Target, ABM domain-containing protein from Ignavibacteria: MKYFITIWQYKINPERKDEFENLYGQSGEWITLFKKYKGYLKTELLKDLNNENTFLTLDYWDSKESFKYFKKNSVKEYSGIDKKGEDLTLSEKHIGEFTIKK
Starting design, a nanobody numbered straight along its chain: QVQLQESGGGLVQAGGSLRLSCAASGSLSPNSDMGWYRQAPGKQRELVAAIDSDGEVIYANSVKGRFTISRDNAANTVYLQMNSLKPEDTAVYYCNVVEYDDSDDDTEYWGQGTQVTVSS

Every structure and every binding outcome below is a computed prediction; nothing here has been measured.

## Candidate 1: D52S/D101S/E108W

Problem: In the binder's CDR2, D52 forms a salt bridge with the target's K102. In CDR3, D101 hydrogen-bonds through its backbone to the target's K101, while E108 has no steady contact. Relative to the working design, is the D52S/D101S/E108W variant a tighter or a looser binder?

Solution: Looser, by a large predicted margin, so the starting design remains the working design. The model finds no dependable placement for the variant, so its new contacts cannot be read. A likely factor is charge: serine at 52 cannot pair with a lysine as aspartate does.

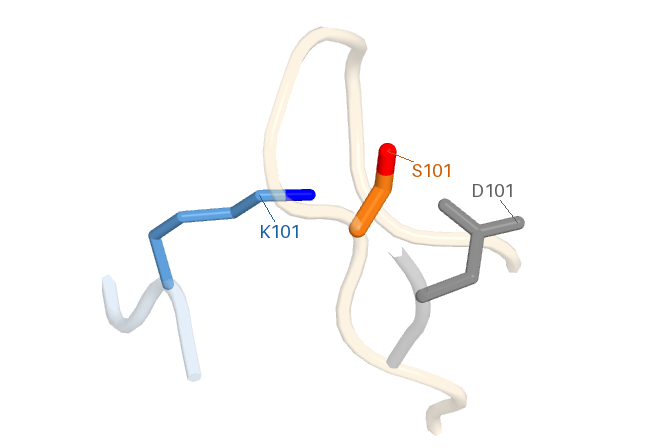
D101S laid onto the earlier design's pose, with the old side chain gray, the new one orange and the target's K101 blue. The close-ups each come from a single predicted structure, whose polar contacts are dashed; the text counts only contacts that most of the models share.

## Candidate 2: G35Q/Y100I/E108D

Problem: G35 in CDR1 only grazes the target's M1. Y100 in CDR3 does more: its side chain hydrogen-bonds to the backbone of M1 and lies against I100 and K102. E108 again has no steady contact. Evaluate how G35Q/Y100I/E108D affects the binder.

Solution: It probably underperforms the working design by a wide margin, and is dropped. No reliable pose emerges. Isoleucine is oily but has no aromatic ring, which may matter at position 100, though the other two mutations could share the blame.

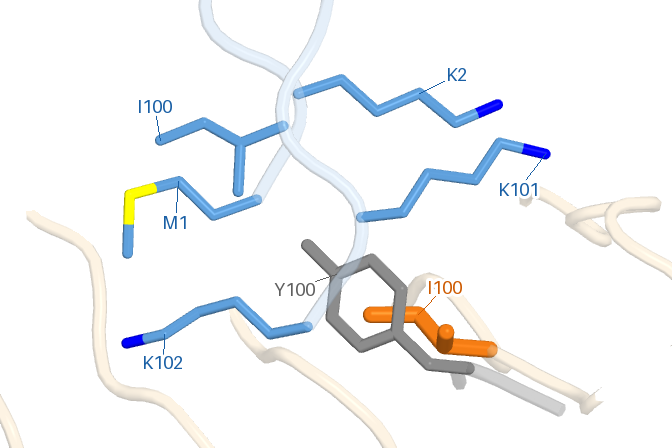
Y100I near the target's M1, K2, I100, K101 and K102.

## Candidate 3: D54F/Y59G/Y100W

Problem: Two CDR2 mutations join one in CDR3. D54 touches nothing steadily, and Y59 just reaches the target's L41. Y100 holds the M1 backbone and lies against I100 and K102. True or false: D54F/Y59G/Y100W would cost the binder some of its binding.

Solution: False; predicted binding improves, and this variant becomes the working design. W100 gives up the hydrogen bond but now rests against M1, K2, I100 and K102. D33 loses its packing against M1, while F54 and G59 add nothing visible. Tryptophan's larger aromatic surface is a plausible source of the gain, though the three mutations were not separated.

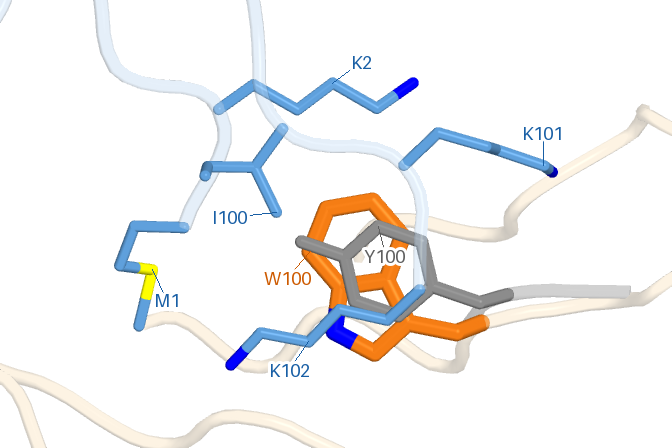
Y100W near the target's M1, K2, I100, K101 and K102.

## Candidate 4: A50N/I58F/W100P

Problem: A50 in CDR2 sits against the target's M1. I58, also in CDR2, presses on Y3, L41 and K42. W100 in CDR3 covers M1, K2, I100 and K102. Is the A50N/I58F/W100P variant a tighter or a looser binder than the working design?

Solution: Looser, and the predicted loss is large; the working design stays. The variant has no trustworthy pose. Proline offers none of tryptophan's aromatic surface, which probably hurts, but all three altered residues were in contact with the target.

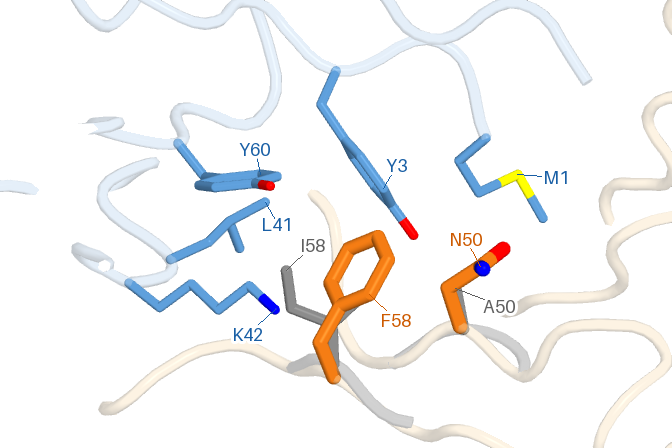
I58F and A50N laid onto the earlier design's pose, near the target's M1, Y3, L41, K42 and Y60.

## Candidate 5: S32T/N96S

Problem: S32 in CDR1 has no steady contact with the target. N96 in CDR3 lies against M1. Evaluate how S32T/N96S affects the binder compared with the working design.

Solution: It probably outperforms the working design, and replaces it. S96 merely skims M1, and T32 still touches nothing steadily, yet D33 regains its packing against M1. These contacts trade one for another and do not really explain the gain.

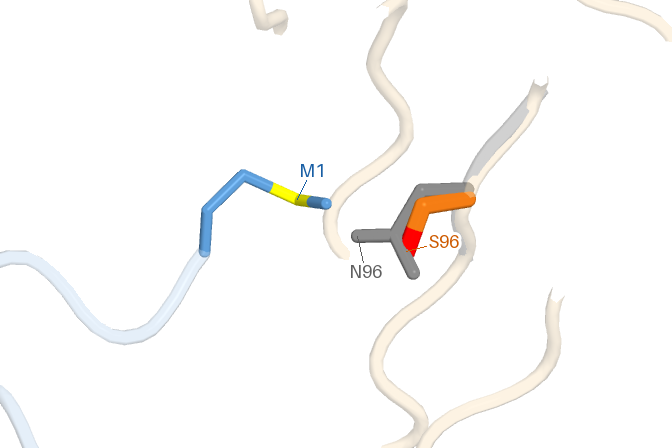
N96S near the target's M1.

## Candidate 6: V57T/I58L

Problem: Both mutations fall in CDR2. V57 makes no steady contact, while I58 presses on the target's Y3, L41 and K42. True or false: V57T/I58L would cost the binder some of its binding.

Solution: False; binding is predicted to improve again, and the variant is carried forward. L58 meets the same three residues as I58 did, and T57 still touches nothing steadily. Leucine and isoleucine are equally oily and equal in size, so the contact list leaves the gain unexplained.

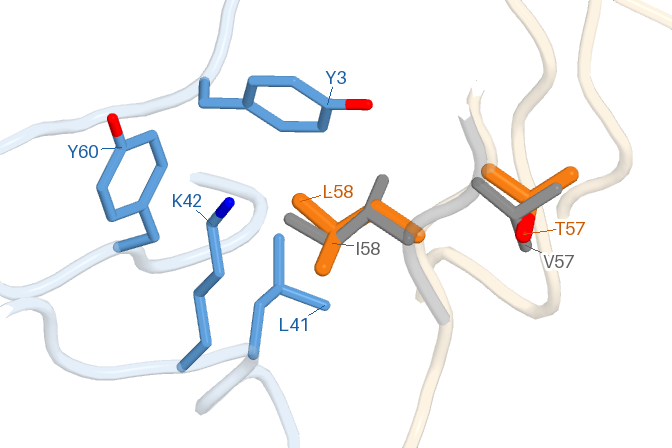
I58L and V57T near the target's Y3, L41, K42 and Y60.

## Candidate 7: D33R/A50T

Problem: D33 in CDR1 is busy: its side chain hydrogen-bonds to the backbone of the target's M1, packs against M1 and K102, and forms a salt bridge with K102. A50 in CDR2 sits against M1. Is the D33R/A50T variant a tighter or a looser binder than the working design?

Solution: Looser, with a large predicted drop, so the working design is kept. The model cannot settle the variant's position. Arginine replaces a negative charge with a positive one beside a lysine, so repulsion is a reasonable suspect; the role of A50T is unresolved.

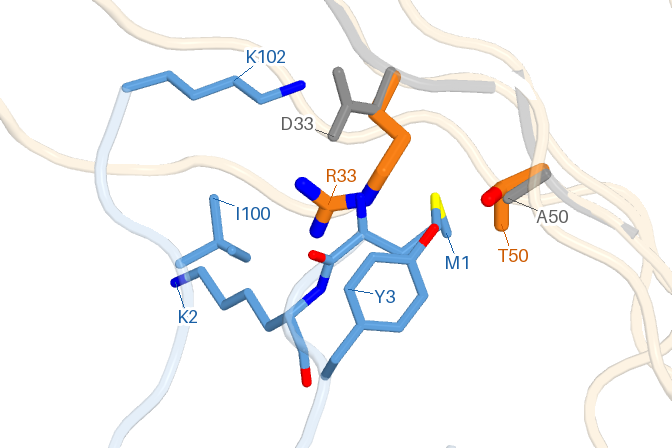
D33R and A50T laid onto the earlier design's pose, near the target's M1, K2, Y3, I100 and K102.

## Candidate 8: G35W/D104A

Problem: G35 in CDR1 grazes the target's M1, and D104 in CDR3 has a similarly light touch on K101. Evaluate how G35W/D104A affects the binder.

Solution: It probably falls far short of the working design, which stays in place. No firm pose is predicted. Glycine has no side chain and tryptophan has the largest, so crowding at position 35 is a fair inference.

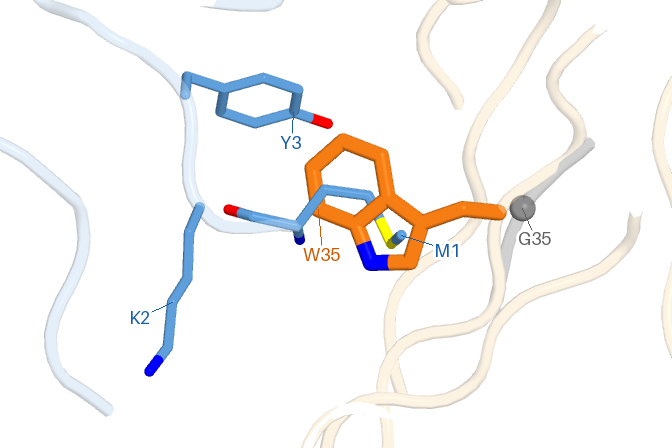
G35W laid onto the earlier design's pose, near the target's M1, K2 and Y3.

## Candidate 9: W100R/S103W/D104W

Problem: All three mutations are in CDR3. W100 covers the target's M1, K2, I100 and K102; S103 hydrogen-bonds through its backbone to K101; D104 lightly meets K101. True or false: W100R/S103W/D104W would cost the binder some of its binding.

Solution: True; a large loss is predicted, and the working design is unchanged. The placement is too uncertain to read contacts from. Arginine brings positive charge to a patch already rich in lysine, a likely handicap, although two new tryptophans arrive with it.

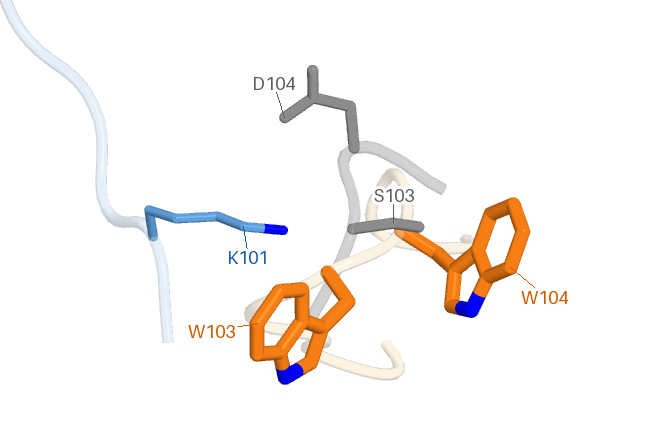
S103W and D104W laid onto the earlier design's pose, near the target's K101.

## Candidate 10: L58S/S96A

Problem: L58 in CDR2 presses on the target's Y3, L41 and K42. S96 in CDR3 skims M1. Is the L58S/S96A variant a tighter or a looser binder than the working design?

Solution: Looser, again by a large predicted margin, and it is set aside. The variant gets no dependable pose. Serine is smaller and more polar than leucine, so it probably makes a poor partner for oily L41.

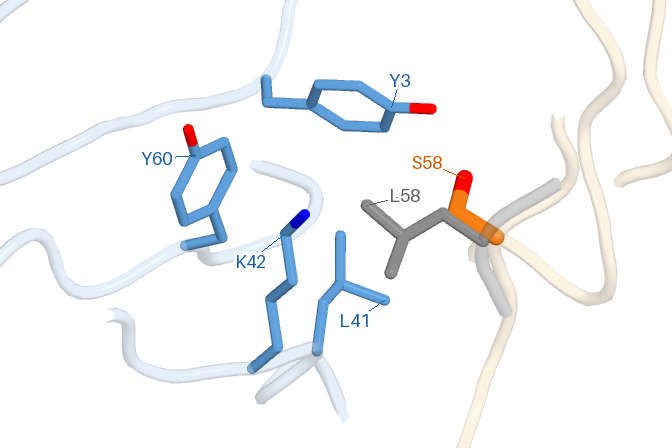
L58S laid onto the earlier design's pose, near the target's Y3, L41, K42 and Y60.

## Candidate 11: N31L/D33I/G59N

Problem: N31 in CDR1 just reaches the target's K102. Its neighbor D33 bonds to the M1 backbone and pairs with K102. G59 in CDR2 brushes L41. Evaluate how N31L/D33I/G59N affects the binder.

Solution: It probably underperforms the working design badly, so nothing is carried forward. The predicted pose is unreliable. Isoleucine has no charge to offer K102, the likeliest weakness here, though not an isolated one.

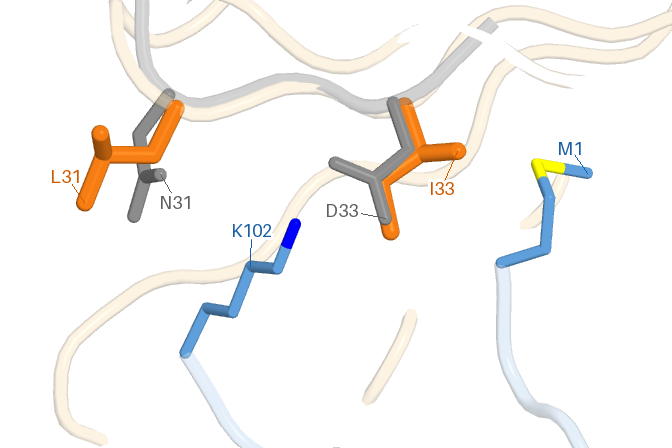
D33I and N31L laid onto the earlier design's pose, near the target's M1 and K102.

## Candidate 12: D52E/L58F/S96D

Problem: In CDR2, D52 forms a salt bridge with the target's K102, and L58 presses on Y3, L41 and K42. In CDR3, S96 skims M1. True or false: D52E/L58F/S96D would cost the binder some of its binding.

Solution: True; the predicted loss is large, and the working design stands. This time contacts can be read. E52 keeps the salt bridge and D96 packs against M1, but F58 exchanges L41 for Y60. Elsewhere D33 loses its packing on K102, and N61 loses both its packing on K35 and its hydrogen bond to the Y40 backbone. Phenylalanine's extra bulk may disturb this region.

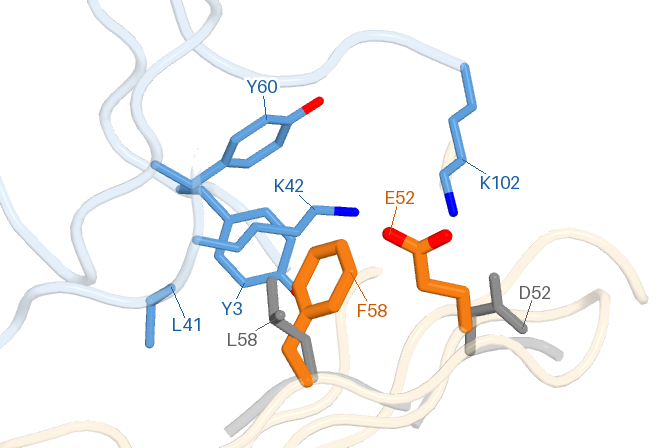
L58F and D52E near the target's Y3, L41, K42, Y60 and K102.

## Candidate 13: A50P/L58G/D102F

Problem: A50 and L58, both in CDR2, sit against the target's M1 and its Y3, L41 and K42, respectively. D102 in CDR3 lightly meets K101. Is the A50P/L58G/D102F variant a tighter or a looser binder than the working design?

Solution: Looser, and far so by prediction; the working design is retained. No settled pose appears. Glycine has no side chain with which to cover Y3 and L41, which probably contributes.

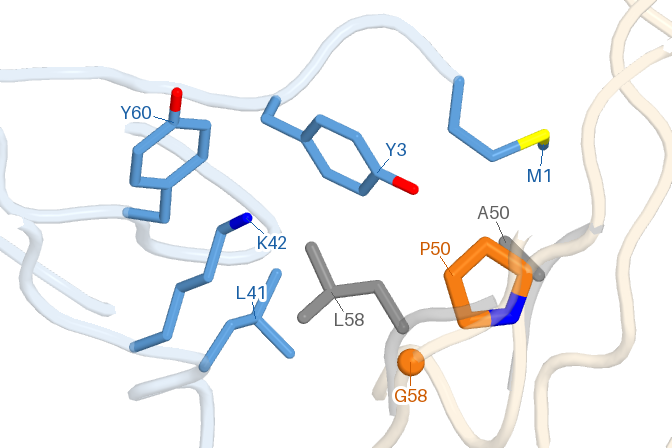
L58G and A50P laid onto the earlier design's pose, near the target's M1, Y3, L41, K42 and Y60.

## Candidate 14: A50S/S96D

Problem: A50 in CDR2 rests against the target's M1, which S96 in CDR3 also skims. Evaluate how A50S/S96D affects the binder.

Solution: It probably does much worse than the working design, which is kept. The model offers no firm pose. Both replacements are modest in size, and the contacts give no clear reason for so large a drop.

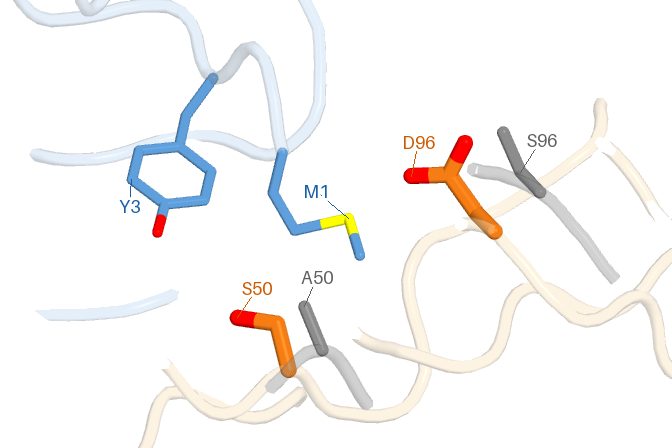
A50S and S96D near the target's M1 and Y3.

## Candidate 15: D33S/L58Y

Problem: D33 in CDR1 bonds to the M1 backbone and pairs with the target's K102. L58 in CDR2 presses on Y3, L41 and K42. True or false: D33S/L58Y would cost the binder some of its binding.

Solution: True; much of the binding is predicted to go, and the working design remains. The variant's placement is unresolved. Serine is polar but uncharged, so the salt bridge with K102 cannot form, a probable part of the loss.

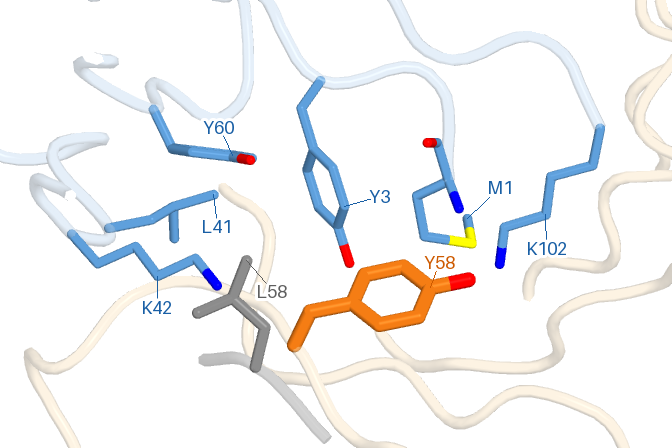
L58Y laid onto the earlier design's pose, near the target's M1, Y3, L41, K42, Y60 and K102.

## Candidate 16: M34E/G35P

Problem: These neighbors in CDR1 each make only slight contact with the target's M1. Is the M34E/G35P variant a tighter or a looser binder than the working design?

Solution: Looser, by a large predicted margin, so the variant is discarded. No credible pose results. Proline is far stiffer than glycine and may distort the loop, but M34E also swaps an oily residue for a charged one.

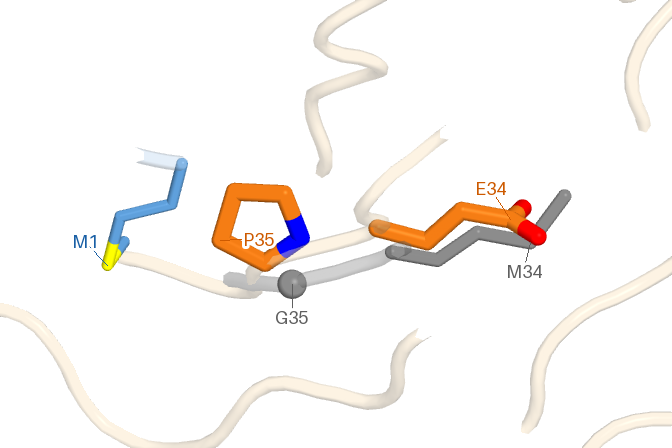
G35P and M34E near the target's M1.

## Candidate 17: V98D/E108W

Problem: V98 in CDR3 packs against the target's M1. E108, late in the same loop, now has a faint contact with K2. Evaluate how V98D/E108W affects the binder.

Solution: It probably trails the working design by a long way and is not adopted. Its pose is not dependable. Aspartate puts a charge where an oily valine met M1's oily side chain, a likely mismatch.

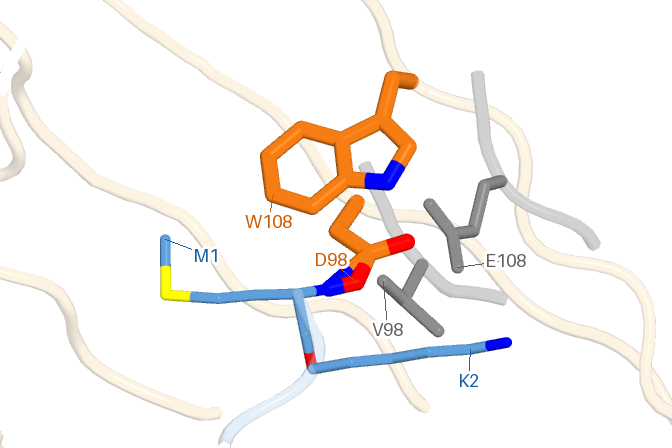
V98D and E108W near the target's M1 and K2.

## Candidate 18: G35L/W100Y/D102N

Problem: G35 in CDR1 grazes the target's M1. In CDR3, W100 covers M1, K2, I100 and K102, and D102 lightly meets K101. True or false: G35L/W100Y/D102N would cost the binder some of its binding.

Solution: True; a large loss is predicted, and the working design is unchanged. No stable pose is found. Tyrosine has a smaller ring than tryptophan, but it served in the starting design, so it probably does not account for the whole drop.

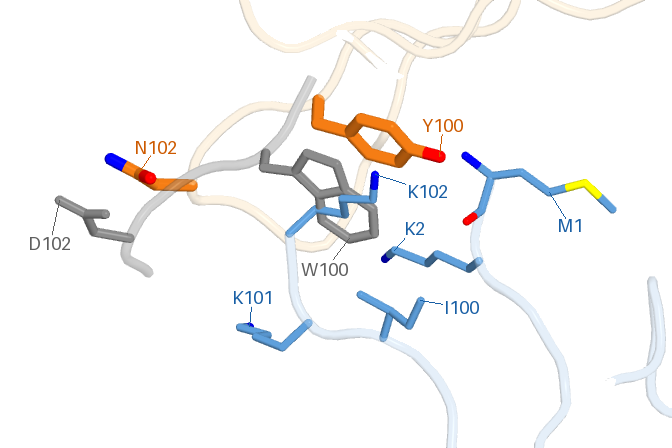
W100Y and D102N near the target's M1, K2, I100, K101 and K102.

## The final design

The best design overall is the one reached with candidate 6, predicted to bind far more tightly than the start. It carries S32T/D54F/V57T/I58L/Y59G/N96S/Y100W.

Final design: QVQLQESGGGLVQAGGSLRLSCAASGSLSPNTDMGWYRQAPGKQRELVAAIDSFGETLGANSVKGRFTISRDNAANTVYLQMNSLKPEDTAVYYCSVVEWDDSDDDTEYWGQGTQVTVSS

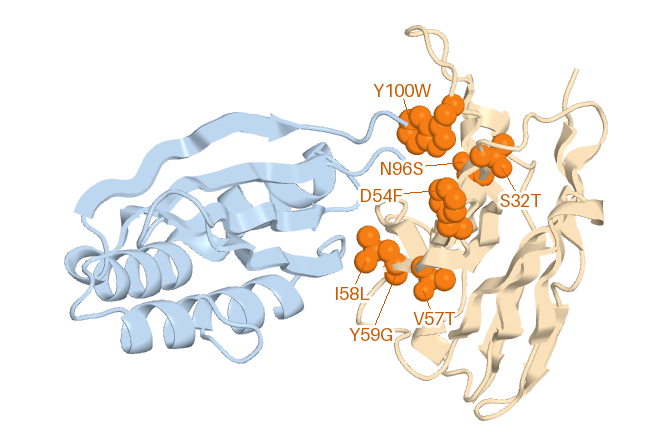
The whole final complex, target pale blue and binder pale orange, with the side chains that differ from the start as orange spheres.

## What this target wants from a binder

The predictions favor a binder that grips both ends of the target chain, M1 to Y3 and I100 to K102, and also covers L41 and K42. Because every candidate combined mutations, these lessons are leanings, not proofs.

The lysines call for negative charge. D33 and D52 both pair with K102, and every candidate that changed either one lost heavily, even where glutamate at 52 kept the salt bridge. D106 pairs with K2 and K101 and was never varied.

Position 100 favors a large aromatic side chain: tryptophan came in with a gain, while isoleucine, proline and arginine all came with losses. Position 58 favors a medium-sized oily residue, leucine or isoleucine, against Y3, L41 and K42. Serine and glycine there, and the bulkier phenylalanine and tyrosine, appear only in losing candidates.

Around M1 there seems to be little freedom. Glycine at 35, alanine at 50 and valine at 98 are best left alone, since every candidate that replaced one fared far worse. Serine suits position 96, though why is unclear. D101 and S103 reach K101 through their backbones, so the shape of CDR3 probably matters as well as its side chains.

The things to avoid are positive charge facing the lysines, bulk at position 35, and polar or missing side chains at position 58.